Reshaping a nanobody interface against a Bacteroidota aldehyde-activating protein

The target, an aldehyde-activating protein from Bacteroidota (possibly one domain of it): MNLEKCKCQNLPIDYSNFDSENFVGIDKTNGRFGEVTIRHCKNCNSFWIRYFVEYESFSESGRWFTGIIKENDIKEITPENSVEYIRSLDWYFYGGSYFRTTGKKGHGRVRVDL

The starting nanobody: QVQLVESGGGSAQPGGSLRLSCAVSGSTSGIRRMGWFRQAPGKQRELVARIFTAGDVENYADSVKGRFTISRDNGWNTVYLQSNSLKPEDSAVYYCNVLRRDRRLSEEYLYWGQGTQVTVSS

Predicted complex (target, then binder):
Amino acid sequence: MNLEKCKCQNLPIDYSNFDSENFVGIDKTNGRFGEVTIRHCKNCNSFWIRYFVEYESFSESGRWFTGIIKENDIKEITPENSVEYIRSLDWYFYGGSYFRTTGKKGHGRVRVDL
Amino acid sequence: QVQLVESGGGSAQPGGSLRLSCAVSGSTSGIRRMGWFRQAPGKQRELVARIFTAGDVENYADSVKGRFTISRDNGWNTVYLQSNSLKPEDSAVYYCNVLRRDRRLSEEYLYWGQGTQVTVSS
């Protein structure tokens, strides 16, 4: 068993590790219209939920959050429950102009609102 | 890397119609969302309408619902705003924007056009 974490968990996130990105939907909660997708890592076969939101009227408002989603949870994920799903993870990565980073590890509150 | 050119603005009478177009040039791969915003003198720029590429999900400001329709061509090279039942309150500079994901960095970038004036007589 390989106990070493996959390269897909290295920061900054290397887009070449992923061979698909499937659309889950748009989270309209609080009017934020966050985009929810699920990526597949071609190296370790993990699935990654990704939440992206941007507020066009504000500079440097774009932000994303991504973490490993259990394969059995994929069928239950909705745009509207995705923020809570990510919040409940032991950890997730986040970044974007809002946080002025291309990737950091975080936990707890997922800061998607203004 | 992406250039946006709005057209179709001009003058209209109340109750009239205008069709705005926004031509996208440069790299159009990775476009996630296109939208129309407007700004009247002395006011903040506000959302008018936007469309997300995945699922063609549309979002409208309450002030234009039922009167304005956003649409796009099949290749996402042009986004349109059909503006019907125009009111003097709709007078503003209309801007298009495009949200594009750079696939190499997995980061999203927002691009703005230069704007086109819409004037509805009072």

The site is mostly strand and loop. The target presents hydrophobic F23, I26, F33 and F52, acidic E21, E35, E54 and E56, and basic R39 and R50, with Y15 on a helix. The binder engages it through all three CDRs and some framework. Numbering is sequential along each chain rather than by an antibody scheme. All structures and effects are computational: prediction, not experiment, decides how each mutant fares against the running best.

1. R32M+R101Y+R104S is predicted to bind more weakly than the start. Binder R32 in CDR1 pairs with target E35, while in CDR3, R101 bridges to target E21 and E35 and R104 rests against target Y15. The mutant has no reliable placement. Losing those salt bridges together may be the cause, but no substitution is tested alone.

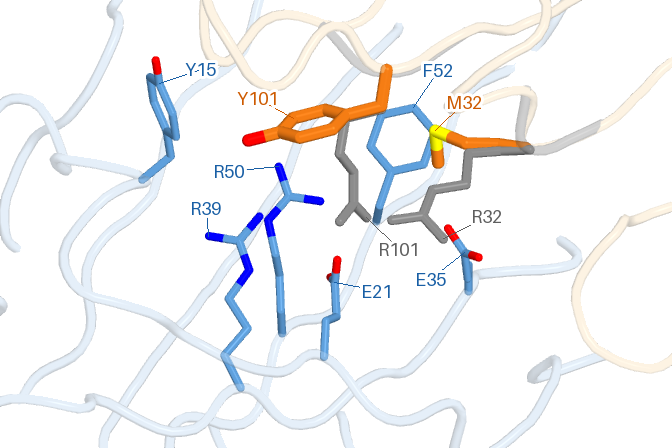
R101Y and R32M laid onto the earlier pose near target E21, E35, R39 and R50, with old side chains gray, new ones orange and target residues blue. In every panel, a dashed line is a polar contact in that particular model; only those that persist from model to model count as bonds in the text.

2. L110D is a predicted gain and becomes the running best. The CDR3 leucine lies against target E56, whereas the aspartate sits near the like-charged target E54, and binder R104 leaves target Y15. These contacts do not explain the improvement.

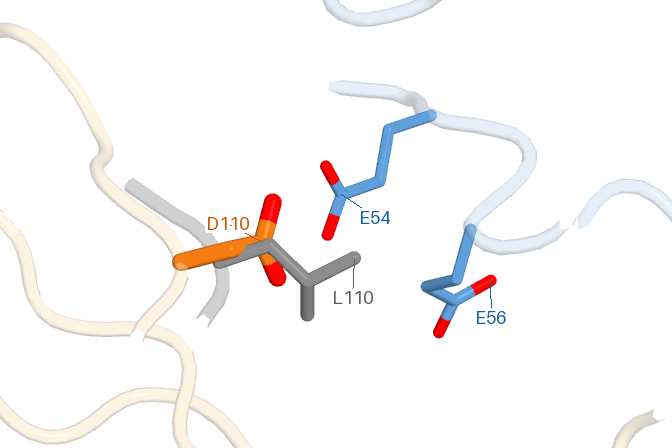
L110D beside target E54 and E56.

3. N97M+R101Q+E107Q is expected to be a stronger binder, and all three substitutions are kept. Binder N97 only grazes target E56, while methionine packs against it. Binder Q101 gives up the arginine's salt bridges, but also its closeness to the positive target R39 and R50, and hydrogen-bonds to the latter. Binder position 107 moves from target W64 to T102. A neutral amide plausibly suits the mixed charges around 101, though the credit is shared.

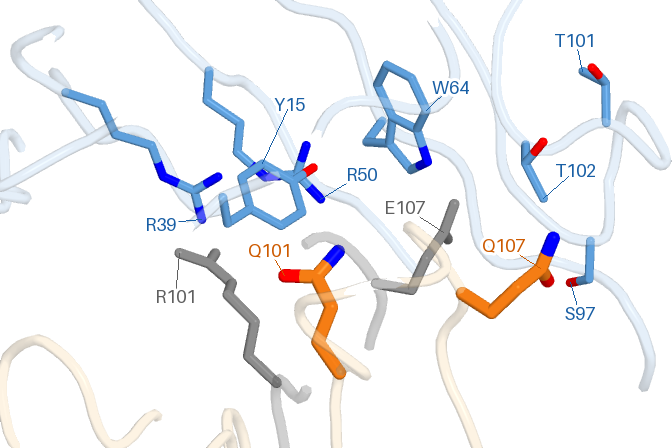
R101Q and E107Q with target R39, R50, W64 and T102.

4. R50Y is predicted to be very harmful. Binder R50, in CDR2, both lies along target E56 and forms a salt bridge with it. With tyrosine, no dependable pose emerges, suggesting that a neutral ring cannot replace this charge pair.

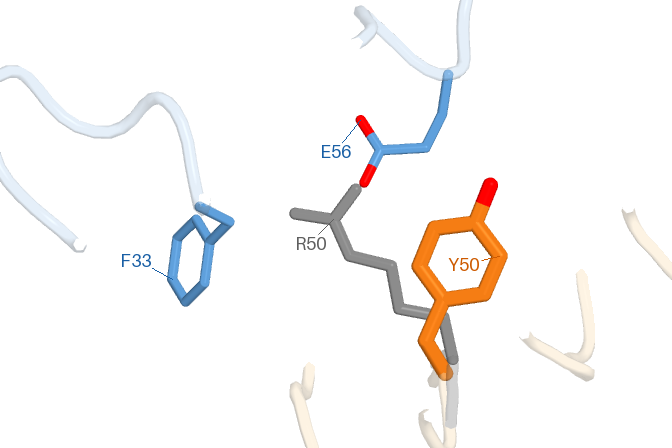
R50Y near target F33 and E56.

5. L99Y gives a large predicted loss. Both side chains contact target F52 and E54, but binder S106 now loses its packing and backbone hydrogen bond with target W64. The ring may be too bulky here, disturbing CDR3 further along.

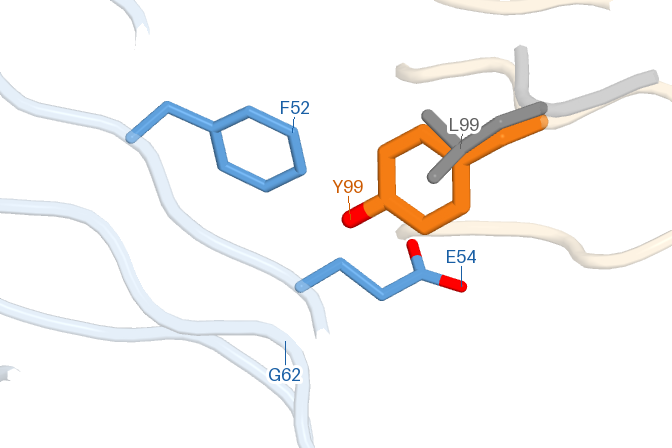
L99Y with target F52, E54 and G62.

6. F52V+L99I+D102K is expected to be a much weaker binder. Binder F52 covers target I26, F33 and E35, binder L99 meets target F52 and E54, and binder D102 only brushes target Y15. The mutant cannot be placed with confidence. Valine probably falls short of the phenylalanine's hydrophobic patch, although the other substitutions could contribute.

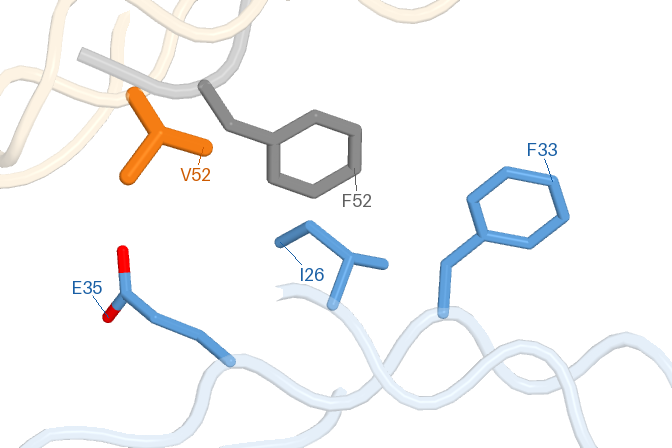
F52V near target I26, F33 and E35.

7. With Q101G+S106Y, binding is predicted to weaken. Binder Y106 keeps the serine's contacts with target W64, adds packing against target I13, R39, R50 and T66, and hydrogen-bonds to that R39. Glycine at 101, however, loses the hydrogen bond to target R50 and may loosen the loop. Whichever substitution is responsible, the extra contacts bring no net benefit.

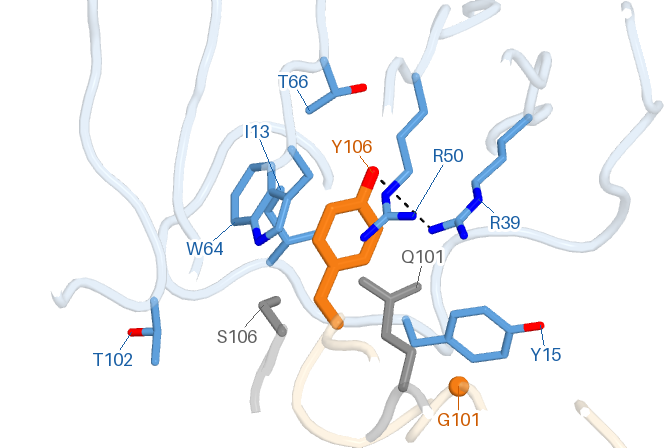
S106Y and Q101G among target I13, R39, R50, W64 and T66.

8. R33N is expected to hurt badly. This CDR1 arginine forms salt bridges with target E35 and E56 and hydrogen-bonds to the backbone of target E54. Asparagine leaves the binding mode uncertain, presumably because it has neither the reach nor the charge to span that acidic cluster.

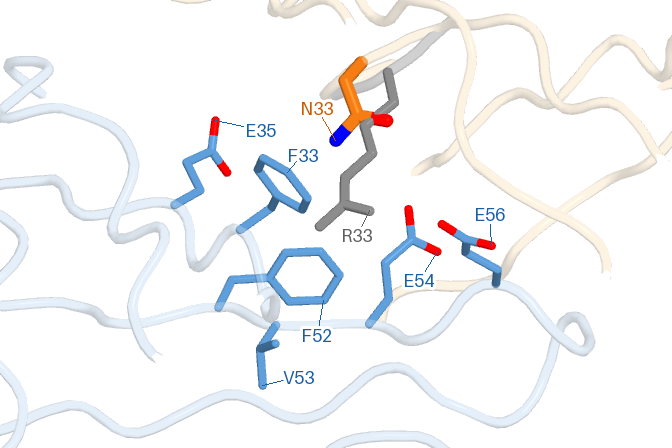
R33N facing target E35, E54 and E56.

9. F52Y+A54F+Q101D is predicted to bind far more weakly. Binder F54 extends the alanine's contact with target F23 to E21 and T37, and binder D101 replaces a hydrogen bond with salt bridges to target R39 and R50. But binder Y52 loses target F33, and binder R33 loses its backbone partner, target E54. Larger CDR2 side chains may unseat the neighbouring contacts, though the aspartate could also be at fault.

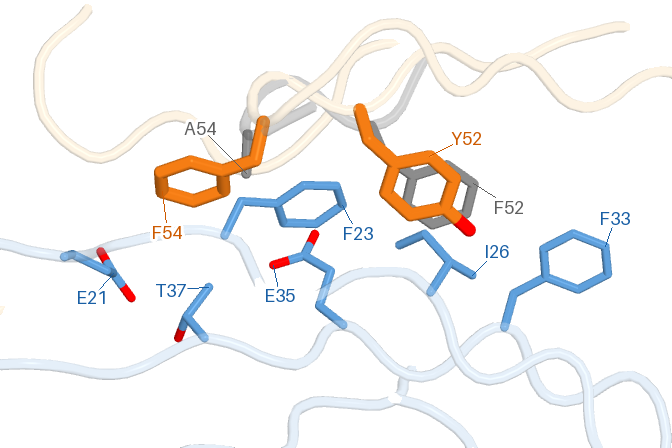
F52Y and A54F against target E21, F23, I26, F33, E35 and T37.

10. R104P is predicted to be helpful and is carried forward. The binder trades a salt bridge with target D14 for a backbone-to-backbone hydrogen bond with target Y15. Binder S106 gains a hydrogen bond to target R39 and binder V57 reaches target F33, although a few contacts lapse, including binder R33's bridge to target E35. Proline may stiffen CDR3 in a shape that fits.

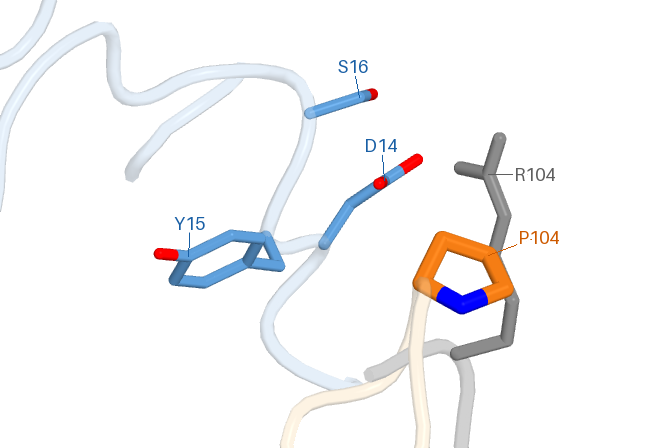
R104P beside target D14, Y15 and S16.

11. R50S brings a large predicted loss. The binder's packing and salt bridge with target E56 are removed, and no convincing pose remains. Since small serine and large tyrosine both fare poorly, the arginine's charge and shape seem to matter more than bulk.

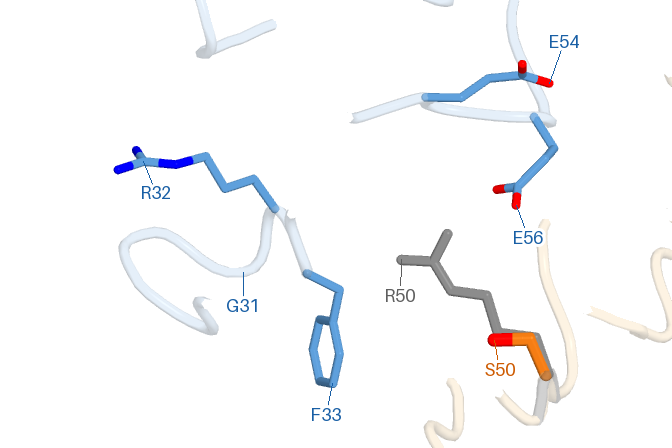
R50S laid onto the earlier pose near target F33, E54 and E56.

12. D56N+R100A is expected to be a weaker binder. Neither position touches the target consistently, before or after. Elsewhere, binder L47 and V57 lose contact with target S57 and F33, respectively, while binder Q101 and Q107 gain hydrogen bonds. The effect may be indirect, through loop conformation, but the contacts do not settle it.

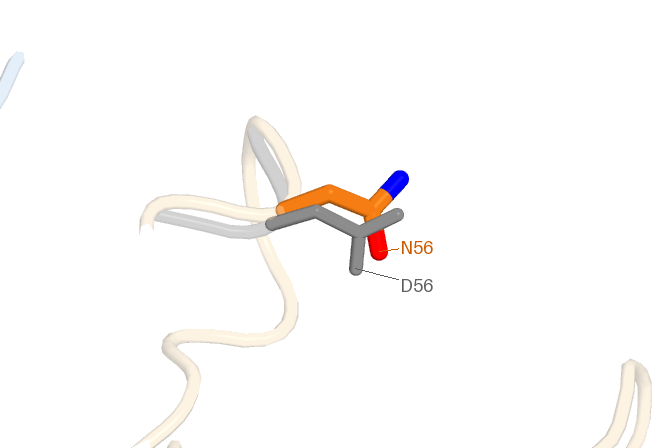
D56N, with no target residue close enough to be drawn.

13. R50K+R103V+E108R is predicted to bind much more weakly. Binder K50 retains the salt bridge to target E56 but not the packing, and V103 loses the arginine's hydrogen bond and packing with target Y15. Reversing the charge at binder 108 gains a bridge to target E35 but turns attraction to target R50 into likely repulsion. The pose shifts, and binder L99 leaves target F52 and E54. Lysine's own share of the loss is unknown.

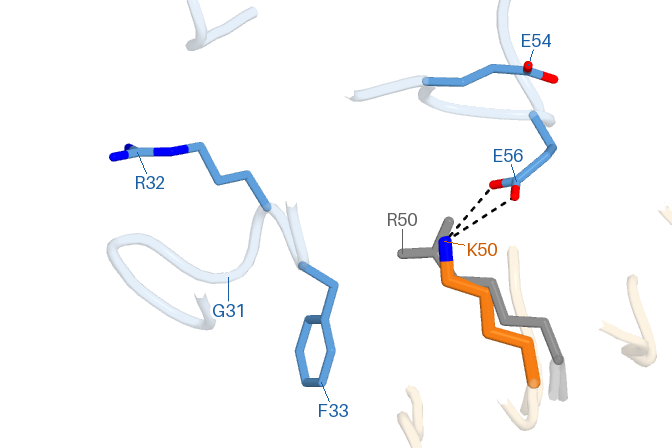
R50K near target F33, E54 and E56.

14. R103L+L105F+S106G is predicted to be harmless but no better, so the running best stays. Binder L103 still lies against target Y15, without the hydrogen bond, and F105 adds target D14 to the leucine's contact with P12. Binder G106 keeps the backbone bond to target R50 but loses the bond to target R39, which binder Q101 picks up. This stretch of CDR3 appears fairly tolerant.

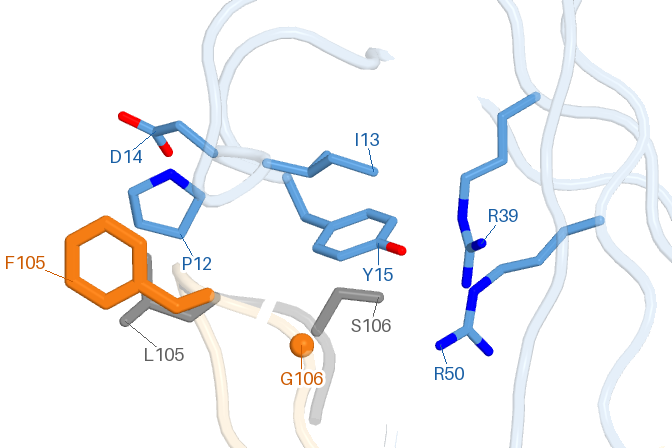
S106G and L105F with target P12, D14, R39 and R50.

15. V57I+L99I is predicted to bind more tightly and becomes the running best. Binder position 57 moves from target I26 and F33 to F23, while I99 keeps the leucine's partners, target F52 and E54. Binder R33 regains target E35, which binder R32 gives up, and adds a hydrogen bond to the backbone of target F33. Subtle repacking may help, though neither substitution is isolated. L99I's presence here also makes it a less likely culprit in mutant 6.

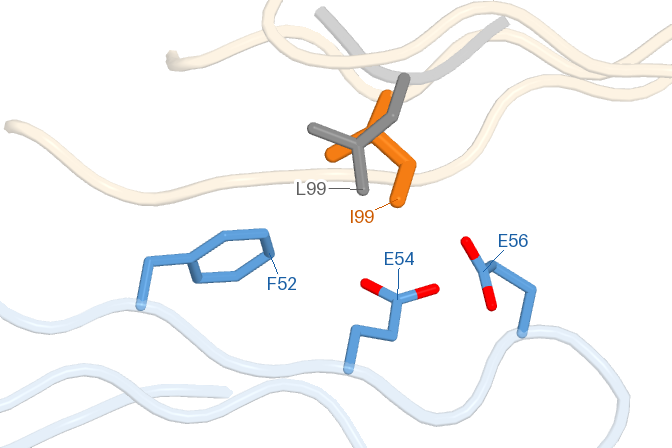
L99I with target F52, E54 and E56.

16. For F52L+I99N+S106T, the predicted loss is large, with no trustworthy pose. The substitutions remove the binder's ring from target I26 and F33, put a polar group against target F52, and add a branch where serine fits among target I13, R39 and R50. Weakening both hydrophobic contacts is a plausible cause.

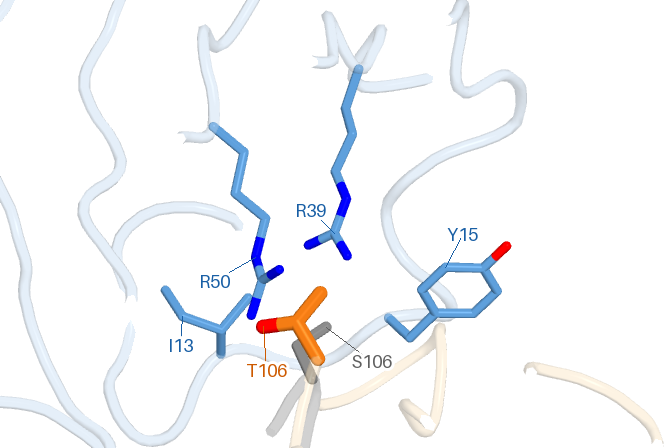
S106T laid onto the earlier pose near target I13, Y15, R39 and R50.

The best design overall is mutant 15, which carries V57I+N97M+L99I+R101Q+R104P+E107Q+L110D. It is predicted to bind far more tightly than the start, with a confidently modelled interface.

Its sequence: QVQLVESGGGSAQPGGSLRLSCAVSGSTSGIRRMGWFRQAPGKQRELVARIFTAGDIENYADSVKGRFTISRDNGWNTVYLQSNSLKPEDSAVYYCMVIRQDRPLSQEYDYWGQGTQVTVSS

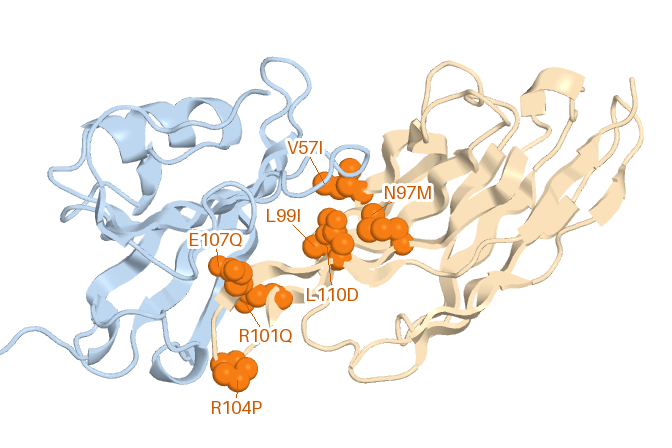
The whole final complex, with the target pale blue, the binder pale orange and side chains that differ from the start as orange spheres.

Against this target, the predictions most clearly favor arginines at binder 33 and 50, reaching the target's acidic E35 and E56. They also favor a medium aliphatic side chain at binder 99 against target F52, and probably phenylalanine at binder 52 over target I26 and F33, although that position only changes alongside others. Along CDR3, proline at 104 and aspartate at 110 each give a predicted gain alone. Glutamine at 101 and glutamate at 108 appear to suit the target's R39 and R50, on evidence from combined substitutions. The predictions argue against neutralizing either key arginine, putting tyrosine at 99, or assuming that more bulk and more salt bridges will mean tighter binding.